# Designing an antibody against a PTS EIIA type-4 domain

The surface this antibody Fv covers runs from a strand, through a glycine-containing loop, into a helix bearing acidic and small side chains. It belongs to a PTS EIIA type-4 domain-containing protein from Gemmatimonadota. All structures here are computed, and every change in binding is a prediction rather than a measurement.

Target sequence: MSDGVEQETPVRAIVAGHGTFASGIISAVDQITGRGGQFVAFSNTGLGLDDIQGTLAAALDASHARVIFTDLPAGSCTMAVRRMIRDRPGVLLVTGINLSLLLDFAMQDDADPAHAVQAALDRGRASMVVHGA

Starting design: VH: EVQLQESGPSLVKPSQTLSLTCSVTGDSITSGLWSWIRKFPGNKLEYMGYILQLGVIIYHPSLKSRISITRDTSKNQYYLQLNSVTTEDTATYYCASLEGDVWGAGTTVTVSS VL: DIVLTQSPATLSVTPGDSVSLSCRASQSVDDDLHWYQQKSHESPRLLIKYVSQSVSGIPSRFSGSGSGTDFTLSINSVETEDFGMYFCQQNSRRPRTFGGGTKLEIK

Backbone model:
């Protein structure tokens, strides 16, 4: 009751991928930050392109999410999202994500999705280093 | 091990409603995606409809005016209802995981006067 | 609707023969093509998923190949338990469709 200002669903983004990628990475974000509730997980297992596209569209329509994260830069999830968002201005797709990227996004309370996504992308890229080379 | 079992009538009269139950054991139905498939005389298989994530249910276009698929998570069951059946609905009805790796034994339903 | 055309309709072989079953799609299904076996009085059994991926519990004599619109299920050294119906199936476009089947029977 003390925070009744929040009248929208807490879901800020959808994570889509193969197998248990989405649920697994969200569970890690939740373990580390307690903020996994910002995400809805989607698995492409057993689904063709039309089913992926339709389900993700329904998820966007049922929420205020304006960002979709996918596991790979190409593949059925990414292709379905690219097709679906052509008619949805303001929805952003971020492909090939890692845990650091998603953690940074989860910790930002920025209302502008584009700024939050760019910062998370920069952090995610920076997190991939080689030691011992 | 996940197991599926169909139950329901073996004979239904034309214009009546066919109602089938799929009982799932060995896992929760909330952890999977589920379908109804039928096989007509002559070996033609048809997906009738299926349950996707987030409450999305898909029906075959030719059936969508008379089909309903529902579930009851407390009973770990999902259901098929097909209204206004005709003799062309005579088939063996299967429940199956959407990935197709687990199938029920099937139940043969005859639509006849 | 995507039509999956299987050929031949019937294939008569002797145990030990190696055979190929054809599935042709009316338009591209990418790699979303799967193979099922159904023996008399049994439910369908998934043999191969995504064109060529193995399924746990399926003998290695079953393999799949192809792309786009042309797909093949190969059975190396057919065994007596392999006789029955074989169906291809696609999930790329709604509605999901099955092929008409190939009956593999003893010569």

Numbering is sequential along each chain. On the target, the strand spans V40 to S43, the loop spans N44 to G48, and the helix includes L49, D50, D51, T55 and A59. Each step is compared with the baseline, the best design so far.

## Step 1

What do heavy-chain Y50W and light-chain S92T and R94Y do together?

Result: Predicted affinity falls, and the baseline stays. Heavy-chain Y50 hydrogen-bonds to target D51, light-chain R94 forms a salt bridge with it, and light-chain S92 only grazes target G48 to D50. The variant has no reliable modelled pose, so disruption around D51 is only a plausible cause.

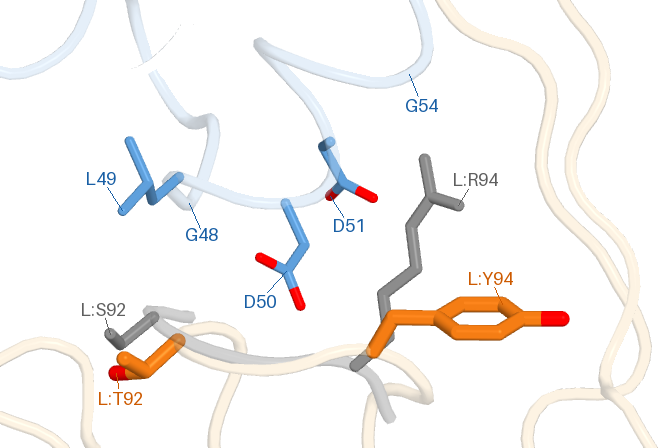
Light-chain R94Y and S92T near target G48, L49, D50 and D51, with old side chains gray, new ones orange and target residues blue. Dashes in these pictures mark polar contacts in a single prediction; only those that persist from model to model count as bonds in the text.

## Step 2

How do heavy-chain L98M and light-chain R93Y fare?

Result: The pair brings a predicted loss and is dropped. Heavy-chain L98 brushes target G46 and L47, while light-chain R93 forms a salt bridge with target D50, close to the like-charged target R83. Tyrosine cannot keep that bridge, which may matter, but the new pose is too uncertain to interpret.

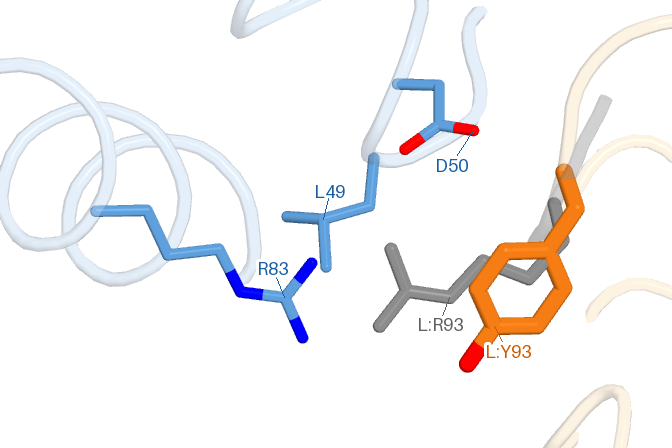
Light-chain R93Y near target L49, D50 and R83.

## Step 3

What follows from light-chain S92L alone?

Result: The substitution is predicted to stabilize the complex and enters the baseline. Serine made only glancing contact, whereas the backbone of leucine hydrogen-bonds to the backbone of target L49 and D50. The side chain cannot make those bonds itself, so it probably helps seat its loop against the helix.

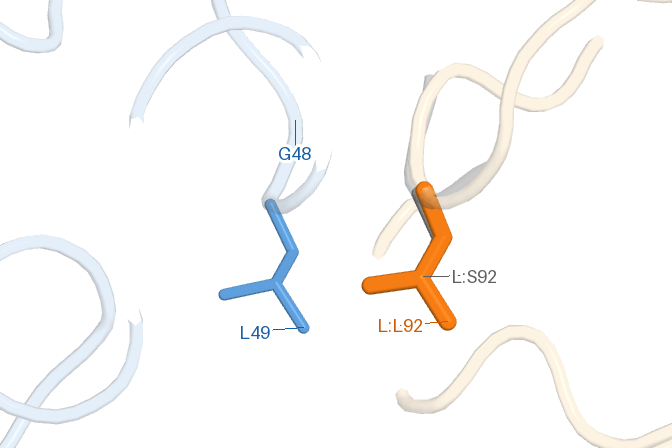
Light-chain S92L beside target G48 and L49.

## Step 4

What happens with heavy-chain Y50F and I58V plus light-chain R96S?

Result: Predicted affinity falls sharply, so none is kept. Light-chain R96 forms a salt bridge with target D51 and a hydrogen bond to the target G46 backbone; heavy-chain I58 merely skims D51. No dependable pose emerges, but removing both the arginine's charge and the tyrosine's hydroxyl likely leaves D51 short of partners.

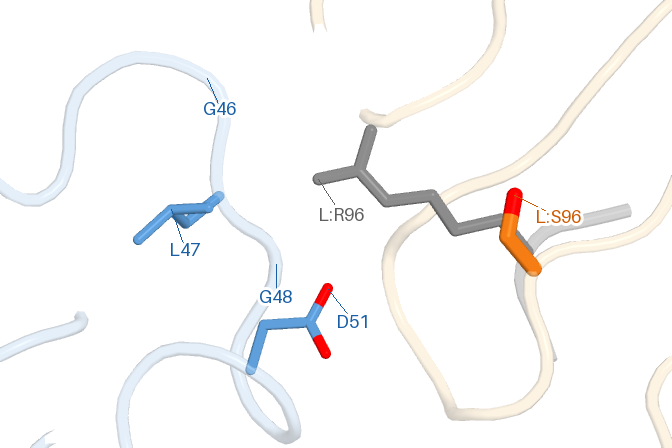
Light-chain R96S near target G46, L47, G48 and D51.

## Step 5

What is the effect of heavy-chain L98V?

Result: It gives a predicted gain and is carried forward. Leucine and valine both touch target G46 and L47 only lightly, so the contacts do not explain the improvement.

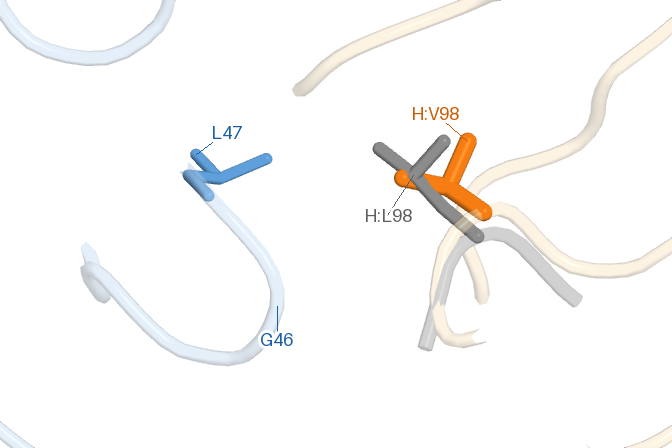
Heavy-chain L98V beside target G46 and L47.

## Step 6

How does light-chain V51A compare with the baseline?

Result: Predicted affinity is essentially unchanged, and valine stays. Neither side chain makes lasting contact with the target.

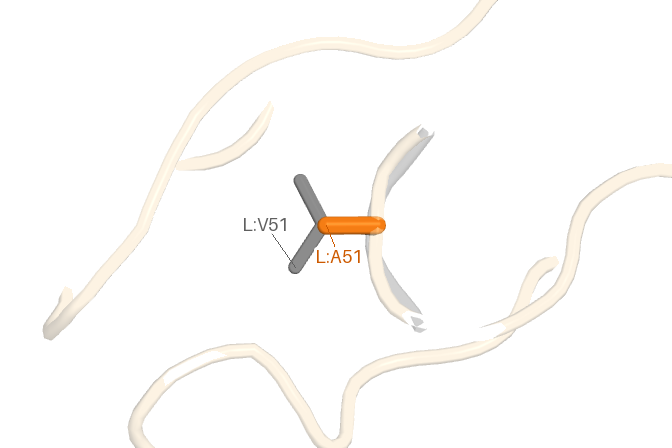
Light-chain V51A, with no target residue close enough to draw.

## Step 7

What comes of heavy-chain L33N with light-chain N91K and L92F?

Result: The set is predicted to destabilize the complex greatly and is discarded. Heavy-chain L33 packs against target L47 and light-chain L92 against target L49, but their replacements barely reach these leucines. The backbone bond from light-chain 92 to target D50 disappears, and light-chain K91, like the asparagine before it, makes only slight contact.

Other contacts shift too: heavy-chain L52 moves from target D51 to L47, and heavy-chain G55 and I57 gain backbone bonds to target E6 and D3. These apparently fail to compensate for the loosened central contacts.

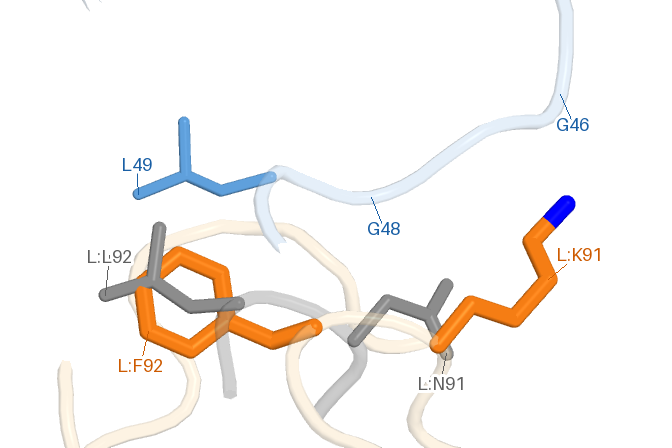
Light-chain L92F and N91K near target G46, G48 and L49.

## Step 8

What do heavy-chain I58V and light-chain N91I change?

Result: Predicted affinity rises, and both join the baseline. Light-chain N91 only skirted the target loop, while isoleucine packs against target L47. Heavy-chain 58 remains at the fringe of target D51. The new hydrophobic contact is the likelier cause, though neither substitution is tested alone.

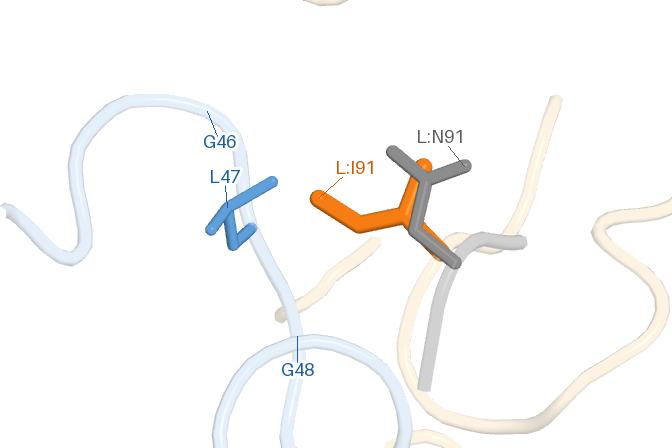
Light-chain N91I beside target G46, L47 and G48.

## Step 9

How do light-chain I91S, R93Y and R94S perform?

Result: The predicted loss is large, and the baseline holds. Light-chain S91 trades packing on target L47 for a backbone bond to target G48. Light-chain Y93 loses the salt bridge to target D50, and light-chain S94 loses the one to target D51 while keeping its backbone bond to D50. Backbone bonds seem a poor replacement for the combined packing and charge pairing.

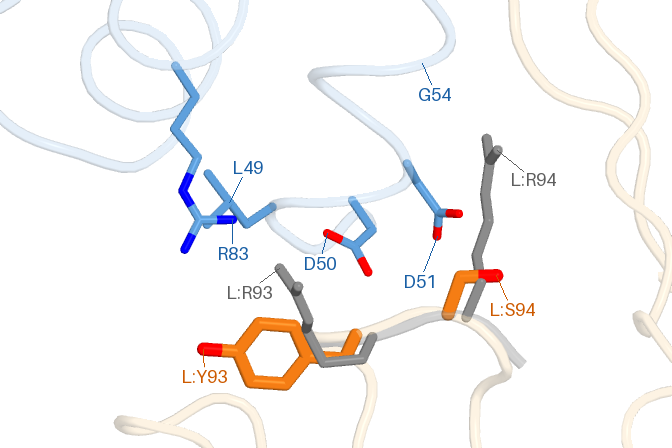
Light-chain R94S and R93Y near target L49, D50, D51 and R83.

## Step 10

What does light-chain V51A do on the current baseline?

Result: Again there is no appreciable predicted change, and it is not adopted. The position still has no persistent target contact with either residue.

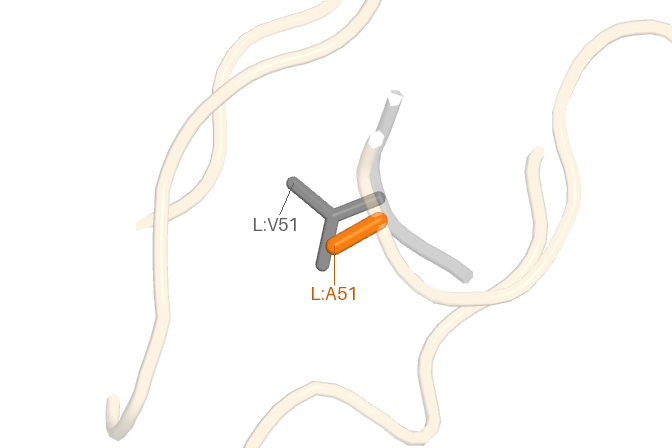
Light-chain V51A, with no target residue in drawing range.

## Step 11

What follows from heavy-chain L33I and Q53T with light-chain R94N?

Result: Predicted affinity falls steeply, and all are set aside. Heavy-chain Q53 packs against target F42 and S43 and hydrogen-bonds to the S43 backbone; the shorter threonine only brushes target T55. Light-chain N94 offers target D51 a neutral hydrogen bond in place of a salt bridge.

Heavy-chain I33 packs against target L47, which leucine only grazes in this baseline, but light-chain I91 loses that contact. Heavy-chain L54 and V56 also slip off target V40 and T55, respectively. A weaker hold on both the strand and D51 probably outweighs the added packing.

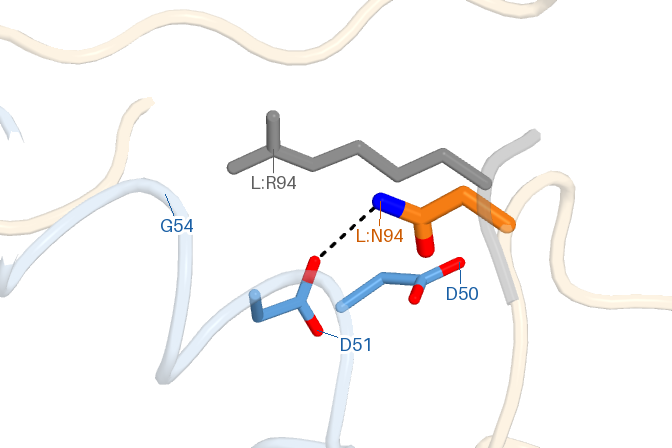
Light-chain R94N near target D50, D51 and G54.

## Step 12

What is the outcome of heavy-chain L54F with light-chain D30S and S52T?

Result: This combination yields a predicted gain and becomes the baseline. Heavy-chain L54 packs against target V40 and T55; phenylalanine keeps these and also reaches target F42 and A59. Heavy-chain Q53 shifts its hydrogen bond from the backbone of target S43 to that of A41.

Neither light-chain position steadily touches the target, before or after. The ring's fit between strand and helix is the likeliest explanation, although it is not isolated.

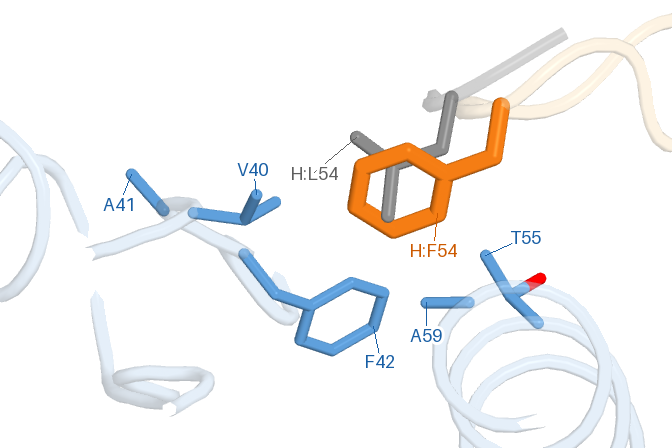
Heavy-chain L54F among target V40, A41, F42, T55 and A59.

## Step 13

How do heavy-chain Y50D and V56A affect the complex?

Result: They are predicted to destabilize it severely and are not kept. Heavy-chain D50 replaces a hydrogen bond and packing against target D51 with a nearby negative charge, so repulsion is a likely cause. Heavy-chain 56 only skims target T55 and A58 as either valine or alanine.

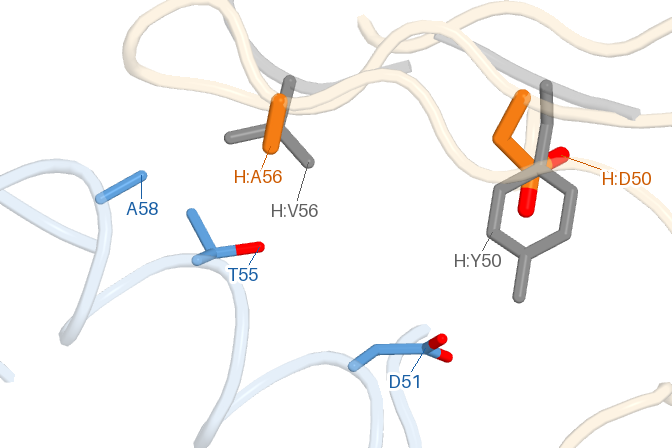
Heavy-chain V56A and Y50D near target D51, T55 and A58.

## Step 14

What does heavy-chain Y50L do alone?

Result: Predicted affinity falls, so tyrosine stays. Leucine scarcely reaches target D51 and cannot hydrogen-bond to it. Heavy-chain L33 gains packing on target L47, and heavy-chain Q53 returns its bond to target S43. With no charge introduced, the loss suggests that tyrosine's own contact with D51 is valuable.

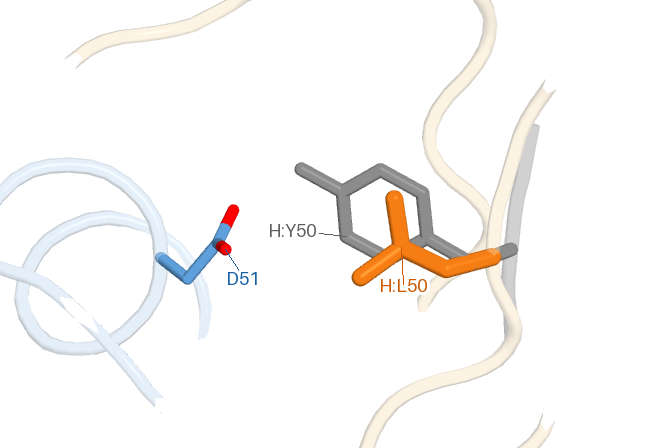
Heavy-chain Y50L beside target D51.

## Step 15

What happens with heavy-chain V98S and light-chain R96G?

Result: A large predicted loss leaves the baseline in place. Glycine gives up the arginine's salt bridge to target D51 and its bond to the target G46 backbone. Heavy-chain S98 loses a light touch on target L47, and heavy-chain Q53 stops packing against target F42. Some packing appears around target L47, G48 and D51, but it probably cannot replace an arginine linking loop and helix.

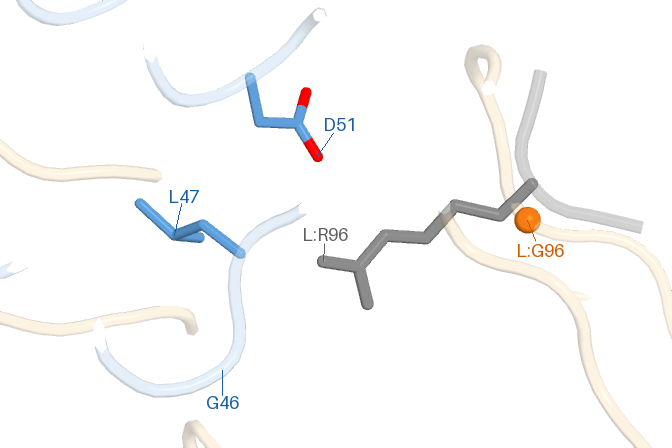
Light-chain R96G near target G46, L47 and D51.

## Step 16

How do heavy-chain Y50F and light-chain R94L fare together?

Result: Predicted affinity falls a long way, and neither is retained. Heavy-chain F50 still packs against target D51, and light-chain L94 keeps its packing and backbone bond with target D50. What disappears is the hydrogen bond and the salt bridge to D51, suggesting that this carboxylate needs polar partners as well as cover.

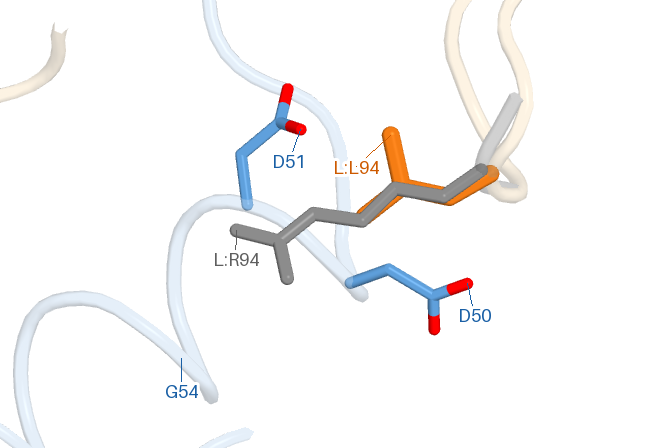
Light-chain R94L near target D50, D51 and G54.

## Step 17

What is the effect of heavy-chain F54Y?

Result: The added hydroxyl brings a predicted loss, so phenylalanine remains. Tyrosine still packs against target V40, T55 and A59 and gains a hydrogen bond to the target A41 backbone. However, heavy-chain Q53 loses its own bond to A41, and both residues lose their packing on target F42. The hydroxyl seems to displace an existing partner at the cost of nonpolar contact.

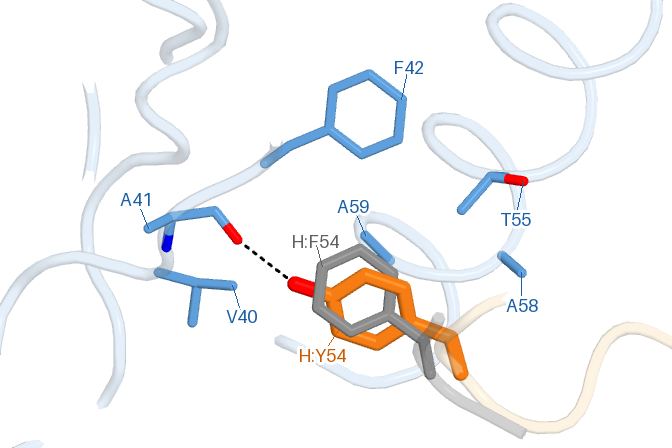
Heavy-chain F54Y among target V40, A41, F42, T55, A58 and A59.

## The final design

The best design is the one from step 12. It carries heavy-chain L54F, I58V and L98V and light-chain D30S, S52T, N91I and S92L. Its predicted gain over the start is large, and its interface is modelled with confidence.

Final design: VH: EVQLQESGPSLVKPSQTLSLTCSVTGDSITSGLWSWIRKFPGNKLEYMGYILQFGVIVYHPSLKSRISITRDTSKNQYYLQLNSVTTEDTATYYCASVEGDVWGAGTTVTVSS VL: DIVLTQSPATLSVTPGDSVSLSCRASQSVSDDLHWYQQKSHESPRLLIKYVTQSVSGIPSRFSGSGSGTDFTLSINSVETEDFGMYFCQQILRRPRTFGGGTKLEIK

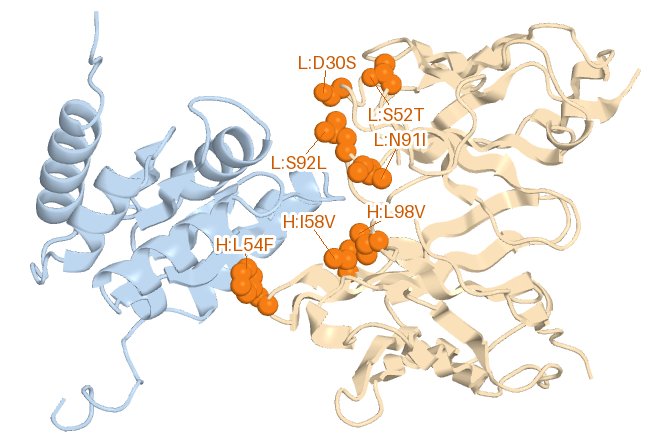
The whole final complex, with the target pale blue, the binder pale orange and side chains that differ from the start as orange spheres.

## What this target wants from a binder

The predictions favor polar and positive partners for the target's aspartates. Target D51 takes a hydrogen bond from heavy-chain Y50 and salt bridges from light-chain R94 and R96, while target D50 pairs with light-chain R93. Every variant lacking one of these arginines shows a predicted loss, though always alongside other substitutions.

Around that charged center, the predictions favor nonpolar side chains: light-chain I91 against target L47, light-chain L92 by target L49, and heavy-chain F54 between strand and helix. Heavy-chain Q53 supplies the reach to bond with the strand's backbone, and valine is preferred to leucine at heavy-chain 98 for reasons the contacts leave open.

They argue against placing a negative charge beside target D51, stripping away its polar partners, or adding a hydroxyl to the ring at heavy-chain 54.